Shaping a nanobody against a bleomycin resistance protein

The nanobody covers a patch of strands and loops on a Rhodobacterales bleomycin resistance protein, where aromatic side chains lie among histidines and acidic residues. All structures and binding effects here are computed, not measured, and may be mistaken.

Target: MRLGRATPILRMFDEGKAREFYVDWLQFKVQFEHRFGANMPLYLGLVRDDLELHLSEHHGDTTPGTRVRLAVDGIHAFYDDIASRRYAFLRPGAPQKQEWGEWDLTLTDPFGNKLTFYENMQ

Starting nanobody: QVQLVESGGGSVQAGGSLRLSCAASGYTKSIKVMGWFRQAPGKEREGVAALYLALGSPYYADSVKGRFTVSLDNAKNTVYLQMNSLKPEDTALYYCAAQKKLSTSSESPEQNYYWGQGTQVTVSA

The two are predicted to dock like this:
Amino acid sequence: MRLGRATPILRMFDEGKAREFYVDWLQFKVQFEHRFGANMPLYLGLVRDDLELHLSEHHGDTTPGTRVRLAVDGIHAFYDDIASRRYAFLRPGAPQKQEWGEWDLTLTDPFGNKLTFYENMQ
Amino acid sequence: QVQLVESGGGSVQAGGSLRLSCAASGYTKSIKVMGWFRQAPGKEREGVAALYLALGSPYYADSVKGRFTVSLDNAKNTVYLQMNSLKPEDTALYYCAAQKKLSTSSESPEQNYYWGQGTQVTVSA
Repeated sequence: MRLGRATPILRMFDEGKAREFYVDWLQFKVQFEHRFGANMPLYLGLVRDDLELHLSEHHGDTTPGTRVRLAVDGIHAFYDDIASRRYAFLRPGAPQKQEWGEWDLTLTDPFGNKLTFYENMQ
Repeated sequence: QVQLVESGGGSVQAGGSLRLSCAASGYTKSIKVMGWFRQAPGKEREGVAALYLALGSPYYADSVKGRFTVSLDNAKNTVYLQMNSLKPEDTALYYCAAQKKLSTSSESPEQNYYWGQGTQVTVSA
């Protein structure tokens, strides 16, 4: 038996703002989407490379304003990639070197969720 | 192929309760969402309650929140809708729905379900 990767569920409050941040800027692809009826909350499955994240409009699925740590191979190239595109509400700072032996970069999405991308040195 | 069999509809006075059942059979392993829609005469069909089976999270339309409870008996592949404090505006044909596939196209959720035949709920004043 072997445990695998986690799939975080993050809270979203607005489909348009979510797509602008995660799809248009960060270049995630929508793997699937689901709304039970037109009057019901939306659930999105997002993927980029091996990273999968879900977003939910339903208050019972997750708590807003959480932080997730996301491993990256090539964090400086990732920074160059997202910095090459414009997002109206945030300009990312360059990866920061940490005393723990990692580079990291934190983005805050429109809903207060914090995405800490990190890469261990060496 | 999934088949859905609904039961539990009927007539009740306002303030009363009914419990709807929907038994699923056939190839049910890939079903991730089950729930209930309703359609009153002259109105569009609307989602009422859904249960995301992997998460166990129930979702409700605002008009029924606090009065209706959706639940699952995993052993029987049966979803229930407990309807309490019924009102005349709850009168409708109630449909069980089970997810057929996840869609990558946005806004046709009804095309992505297996449907039961419907069971009538009538609430008199």

Numbering is sequential along each chain, not by an antibody scheme. Mutations are always in the binder, and each trial is compared with the current lead, initially the starting nanobody.

Trial 1. What do V33L and G35L do together? In CDR1, V33 rests against target H34 and F36, while G35 grazes F36.

Result: Predicted affinity is far lower, and no reliable pose emerges. The added bulk may crowd target F36, though either mutation could be responsible.

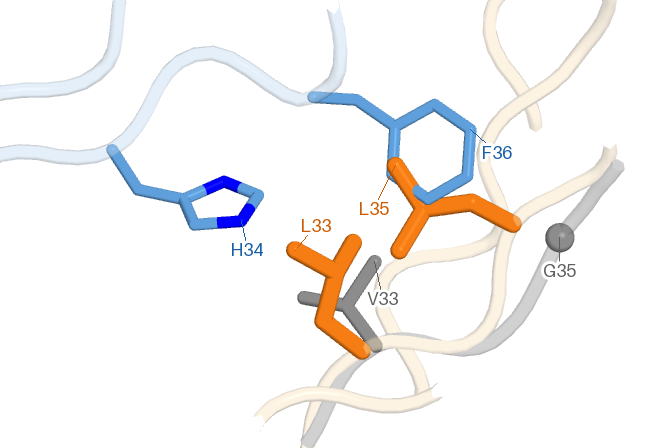
V33L and G35L, laid onto the earlier pose, near target H34 and F36, with old side chains gray, new ones orange and target residues blue. The close-ups each come from a single predicted structure, whose polar contacts are dashed; the description keeps to bonds found in a majority of the models.

Trial 2. How does Y52L fare? This CDR2 tyrosine packs against target H34 and hydrogen-bonds to it.

Result: The variant scores about level with the current lead, which stays. Leucine only brushes H34, so the tyrosine's hydrogen bond seems dispensable.

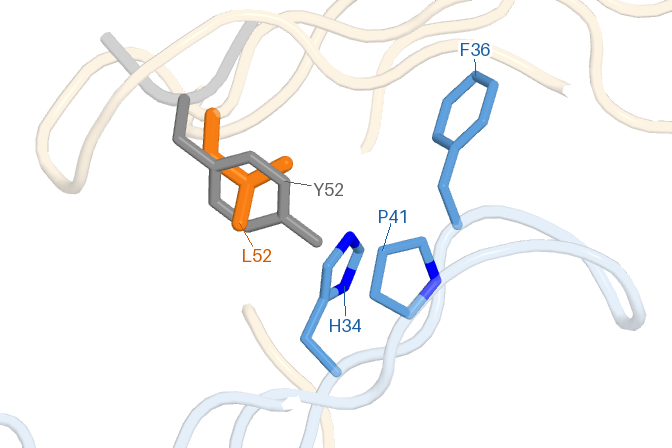
Y52L beside target H34, F36 and P41.

Trial 3. What follows from P58Y with L102F? P58 in CDR2 makes a backbone hydrogen bond to target H58, and L102 in CDR3 lies against target F32.

Result: Predicted affinity is higher, and both mutations enter the current lead. Y58 keeps the backbone bond, F102 touches target F32 and H34, and binder Q99 gains a hydrogen bond to H34. A ring plausibly suits these aromatic neighbours, but neither mutation can be credited alone.

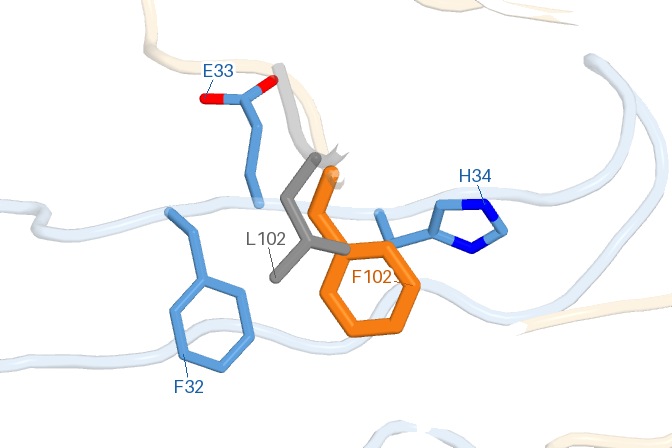
L102F beside target F32, E33 and H34.

Trial 4. What about V33L with Y52T? Both original residues contact target H34, and V33 also meets F36.

Result: The pair scores far below the current lead, without a dependable pose. V33L is shared with trial 1, which casts suspicion on it, although the short threonine may also cost packing.

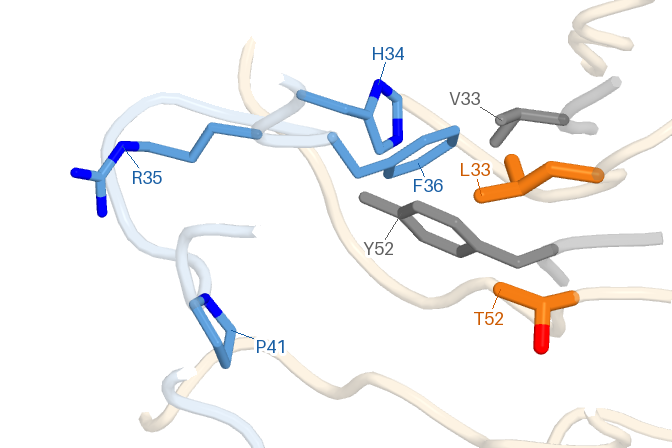
V33L and Y52T near target H34, R35, F36 and P41.

Trial 5. What happens when Y52P replaces the ring that packs and hydrogen-bonds with target H34?

Result: Predicted affinity is lower, and the placement is uncertain. Since leucine is tolerated here, proline's short reach or backbone constraint is a likelier cause than the missing hydroxyl.

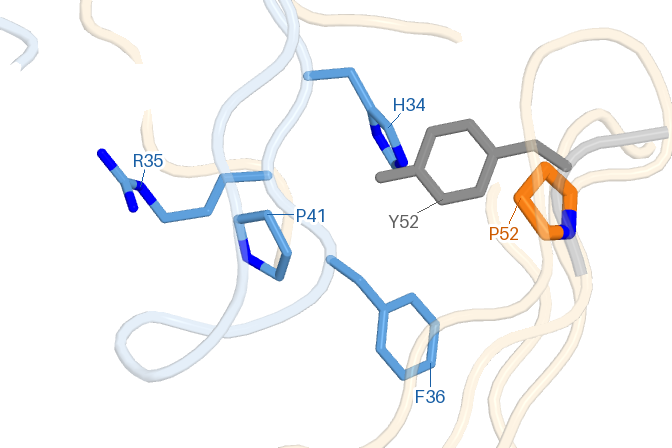
Y52P near target H34, R35, F36 and P41.

Trial 6. How do Q99A and F102L compare? In CDR3, Q99 hydrogen-bonds to target H34, and F102 covers target F32 and H34.

Result: Predicted affinity is essentially unchanged, and neither mutation is kept. A99 makes no lasting contact, while L102 reaches both F32 and H34. Neither the glutamine's bond nor the ring at 102 appears essential.

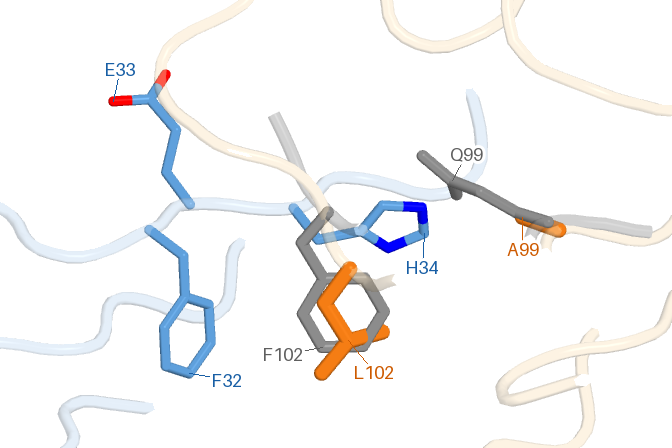
F102L and Q99A near target F32, E33 and H34.

Trial 7. What does Q99V make of that same hydrogen-bonding position beside target H34?

Result: It scores above the current lead and replaces it. V99 packs against target H34 and F36. Binder A97 now reaches F36, and binder Y113 adds packing with H34 and a bond to the target R35 backbone, while V33 loses H34. A compact nonpolar group probably fits these rings better than an amide.

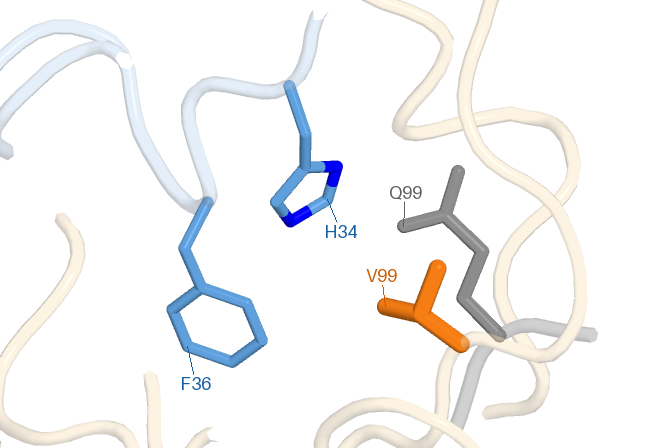
Q99V beside target H34 and F36.

Trial 8. What is the effect of A50M, where a CDR2 alanine sits against target F36?

Result: Predicted affinity is much lower, with no trustworthy pose. A methyl group already reaches F36, so methionine probably has too little room.

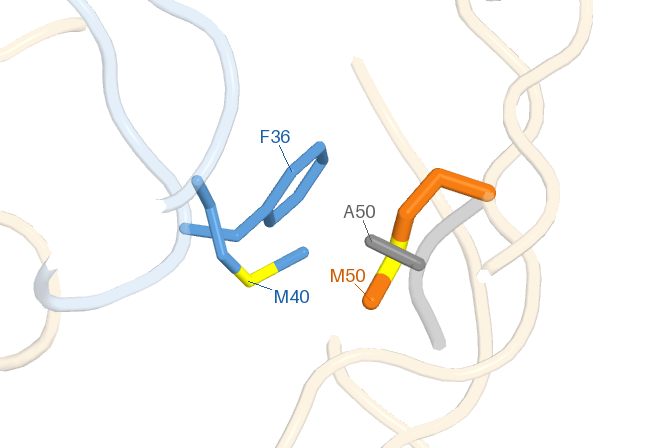
A50M near target F36 and M40.

Trial 9. How does L55P fare at a CDR2 position that leans on target Y43?

Result: The variant scores far below the current lead and cannot be placed with confidence. Proline may give up leucine's nonpolar reach, distort the loop, or both.

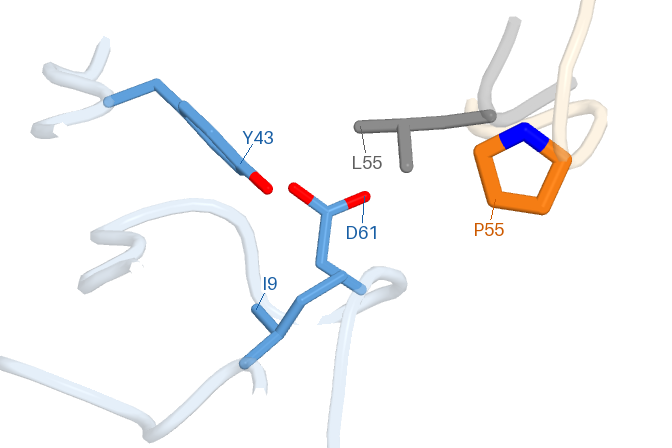
L55P near target I9, Y43 and D61.

Trial 10. What comes of Y59W with V99P? Y59 in CDR2 packs against target P41, H58 and D61 and hydrogen-bonds to D61, while V99 touches target H34 and F36.

Result: Predicted affinity is far lower, and the pose is unresolved. Tryptophan may be too large, or proline may bend CDR3; this trial cannot separate them.

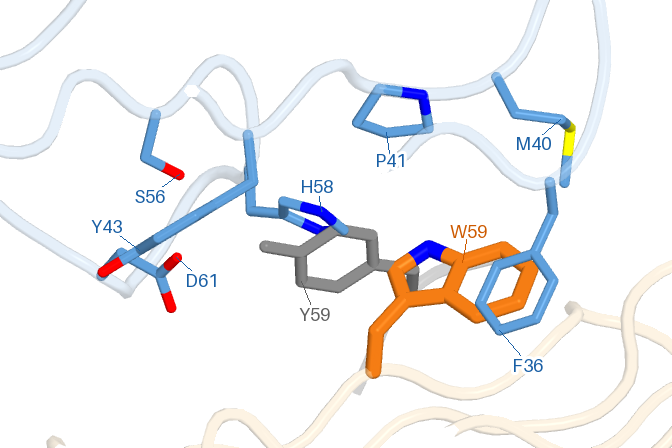
Y59W near target P41, Y43, H58 and D61.

Trial 11. What do S57K and S106Y do? S57 in CDR2 hydrogen-bonds to target D61, and S106 in CDR3 has a backbone hydrogen bond with target E33.

Result: They score far below the current lead, with no reliable pose. Lysine could in principle pair with D61, but both replacements are much larger than serine. The contacts leave the cause open.

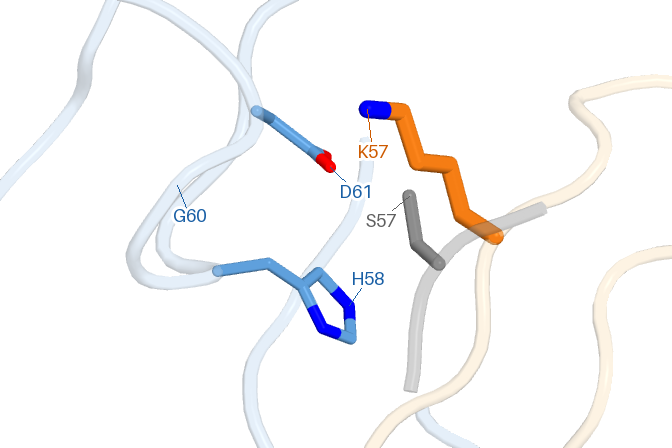
S57K near target H58, G60 and D61.

Trial 12. What about Y52L with Y59H? Y52 now simply packs against target H34, while Y59 lies on target P41, H58 and D61, hydrogen-bonding to the last.

Result: Predicted affinity is far higher, and the pair joins the current lead. L52 touches target H34 and Y43. Binder H59 keeps the D61 bond and packs against target P41, Y43 and H58. Binder V33 regains H34, L55 reaches target F32, and Y60 adds a backbone bond to target H58, while A97 and V99 lose their packing.

Smaller side chains may let CDR2 settle closer. Y52L alone was neutral in an earlier design, which points to Y59H or the combination without isolating either.

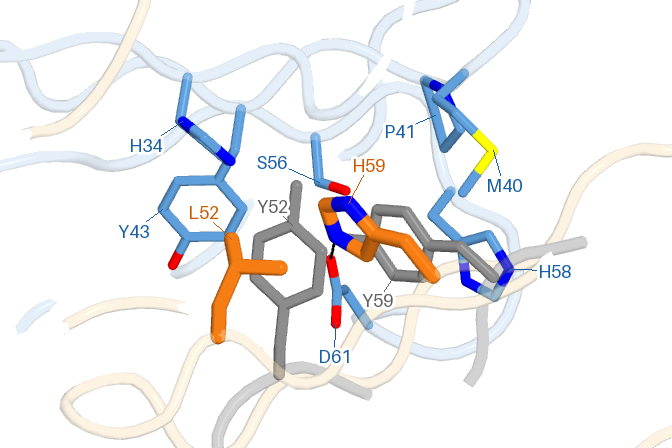
Y59H and Y52L near target H34, P41, Y43, H58 and D61.

Trial 13. How do L52P and Y113V fare? L52 touches target H34 and Y43, and Y113 in CDR3 packs against target F36 and hydrogen-bonds to its backbone.

Result: The variant scores far below the current lead, and its placement is unclear. Proline at 52 was already unfavorable, and valine lacks tyrosine's ring and hydroxyl, so both may contribute.

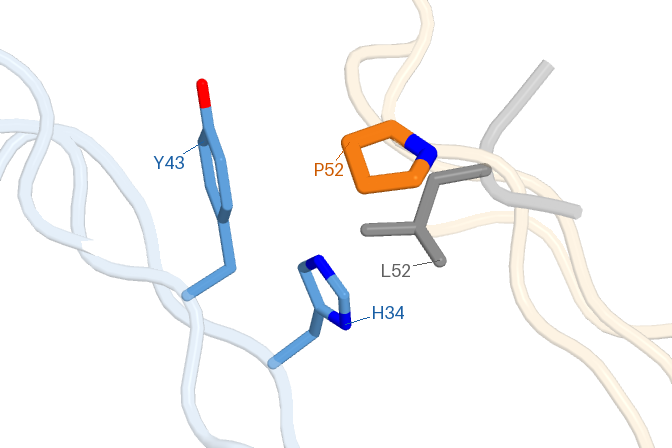
L52P near target H34 and Y43.

Trial 14. What does S103T do to a CDR3 residue that has a backbone hydrogen bond with target H34?

Result: Predicted affinity holds about steady, and serine stays. T103 bonds backbone to backbone with target E33 instead. Main-chain bonding may explain why the extra methyl matters little.

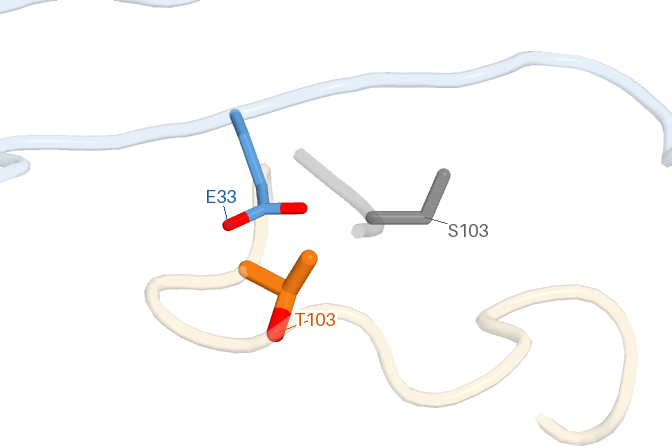
S103T beside target E33, with the old binder laid onto the new pose.

Trial 15. What follows from V33M, at the valine that meets target H34 and F36?

Result: Predicted affinity is much lower. M33 still touches both residues, but binder L52 loses H34. Together with the V33L trials, this suggests that longer side chains disturb the neighbouring fit.

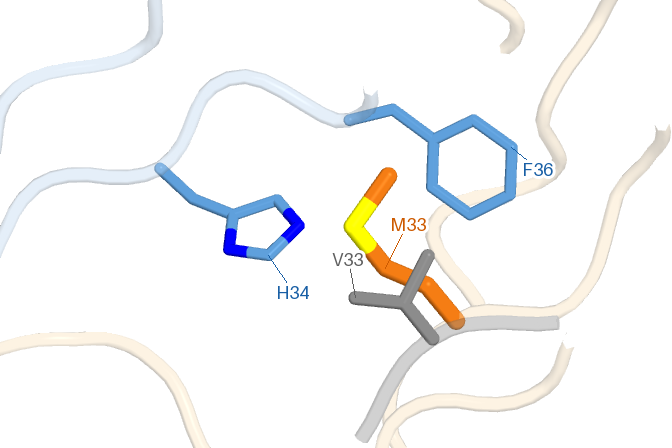
V33M beside target H34 and F36.

Trial 16. What if S103T comes with S108Y? S103 has its backbone bond with target H34, while S108 in CDR3 makes no lasting target contact.

Result: The pair scores on a par with the current lead and is not kept. T103 again bonds to the target E33 backbone, and Y108 finds no stable partner, so its ring apparently adds little.

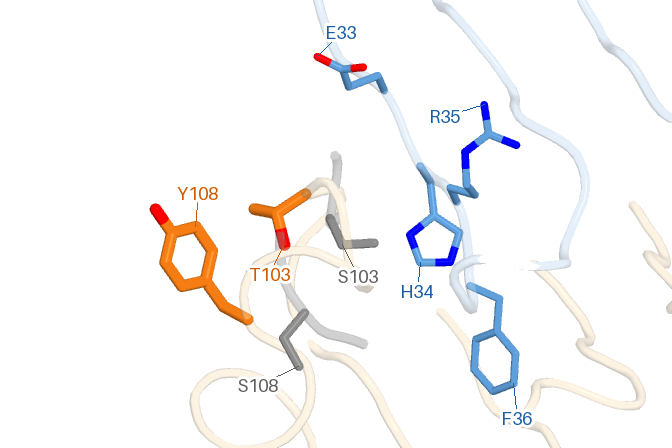
S103T and S108Y with target E33, H34, R35 and F36.

Trial 17. What is the effect of L55D, where leucine rests against target F32 and Y43?

Result: It scores far below the current lead. D55 touches target I9 and hydrogen-bonds to Y43, and binder S106 gains a backbone bond with target E33. However, L52 loses target H34 and Y60 loses its bond to target H58. The new bonds probably cannot repay putting a charge against a largely nonpolar patch.

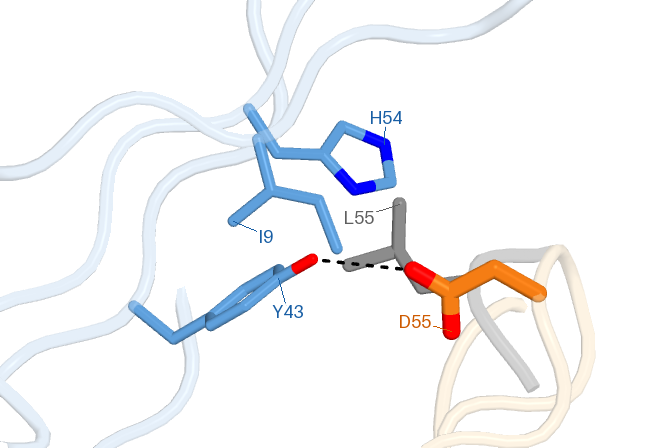
L55D near target I9, Y43 and H54, with the old binder laid onto the new pose.

The best design comes from trial 12 and carries Y52L, P58Y, Y59H, Q99V and L102F. Its predicted affinity is far higher than the starting nanobody's, and its interface is modelled with confidence.

Final nanobody: QVQLVESGGGSVQAGGSLRLSCAASGYTKSIKVMGWFRQAPGKEREGVAALLLALGSYHYADSVKGRFTVSLDNAKNTVYLQMNSLKPEDTALYYCAAVKKFSTSSESPEQNYYWGQGTQVTVSA

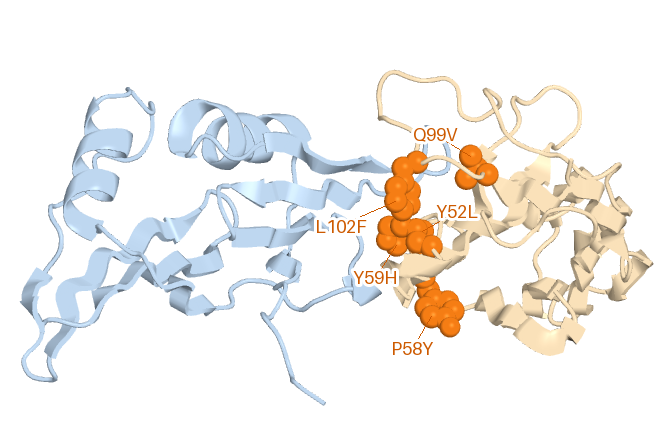
The final complex, with the target pale blue, the binder pale orange and side chains that differ from the start as orange spheres.

The predictions favor a close, mostly nonpolar fit around target F32, H34, F36 and Y43. Binder V33 and A50 should stay small, with F37 and Y113 also enclosing target F36. Leucine suits binder positions 52 and 55, and phenylalanine or leucine serves at 102. Valine is favored at 99, although its direct contacts do not persist.

At the polar edge, the favored arrangement has binder S57 and H59 hydrogen-bonding to target D61, with backbone bonds from binder Y58 and Y60 to target H58 and from S103 to target H34. The predictions argue against longer side chains at binder 33 and 50, proline at 52 or 55, and a negative charge at 55.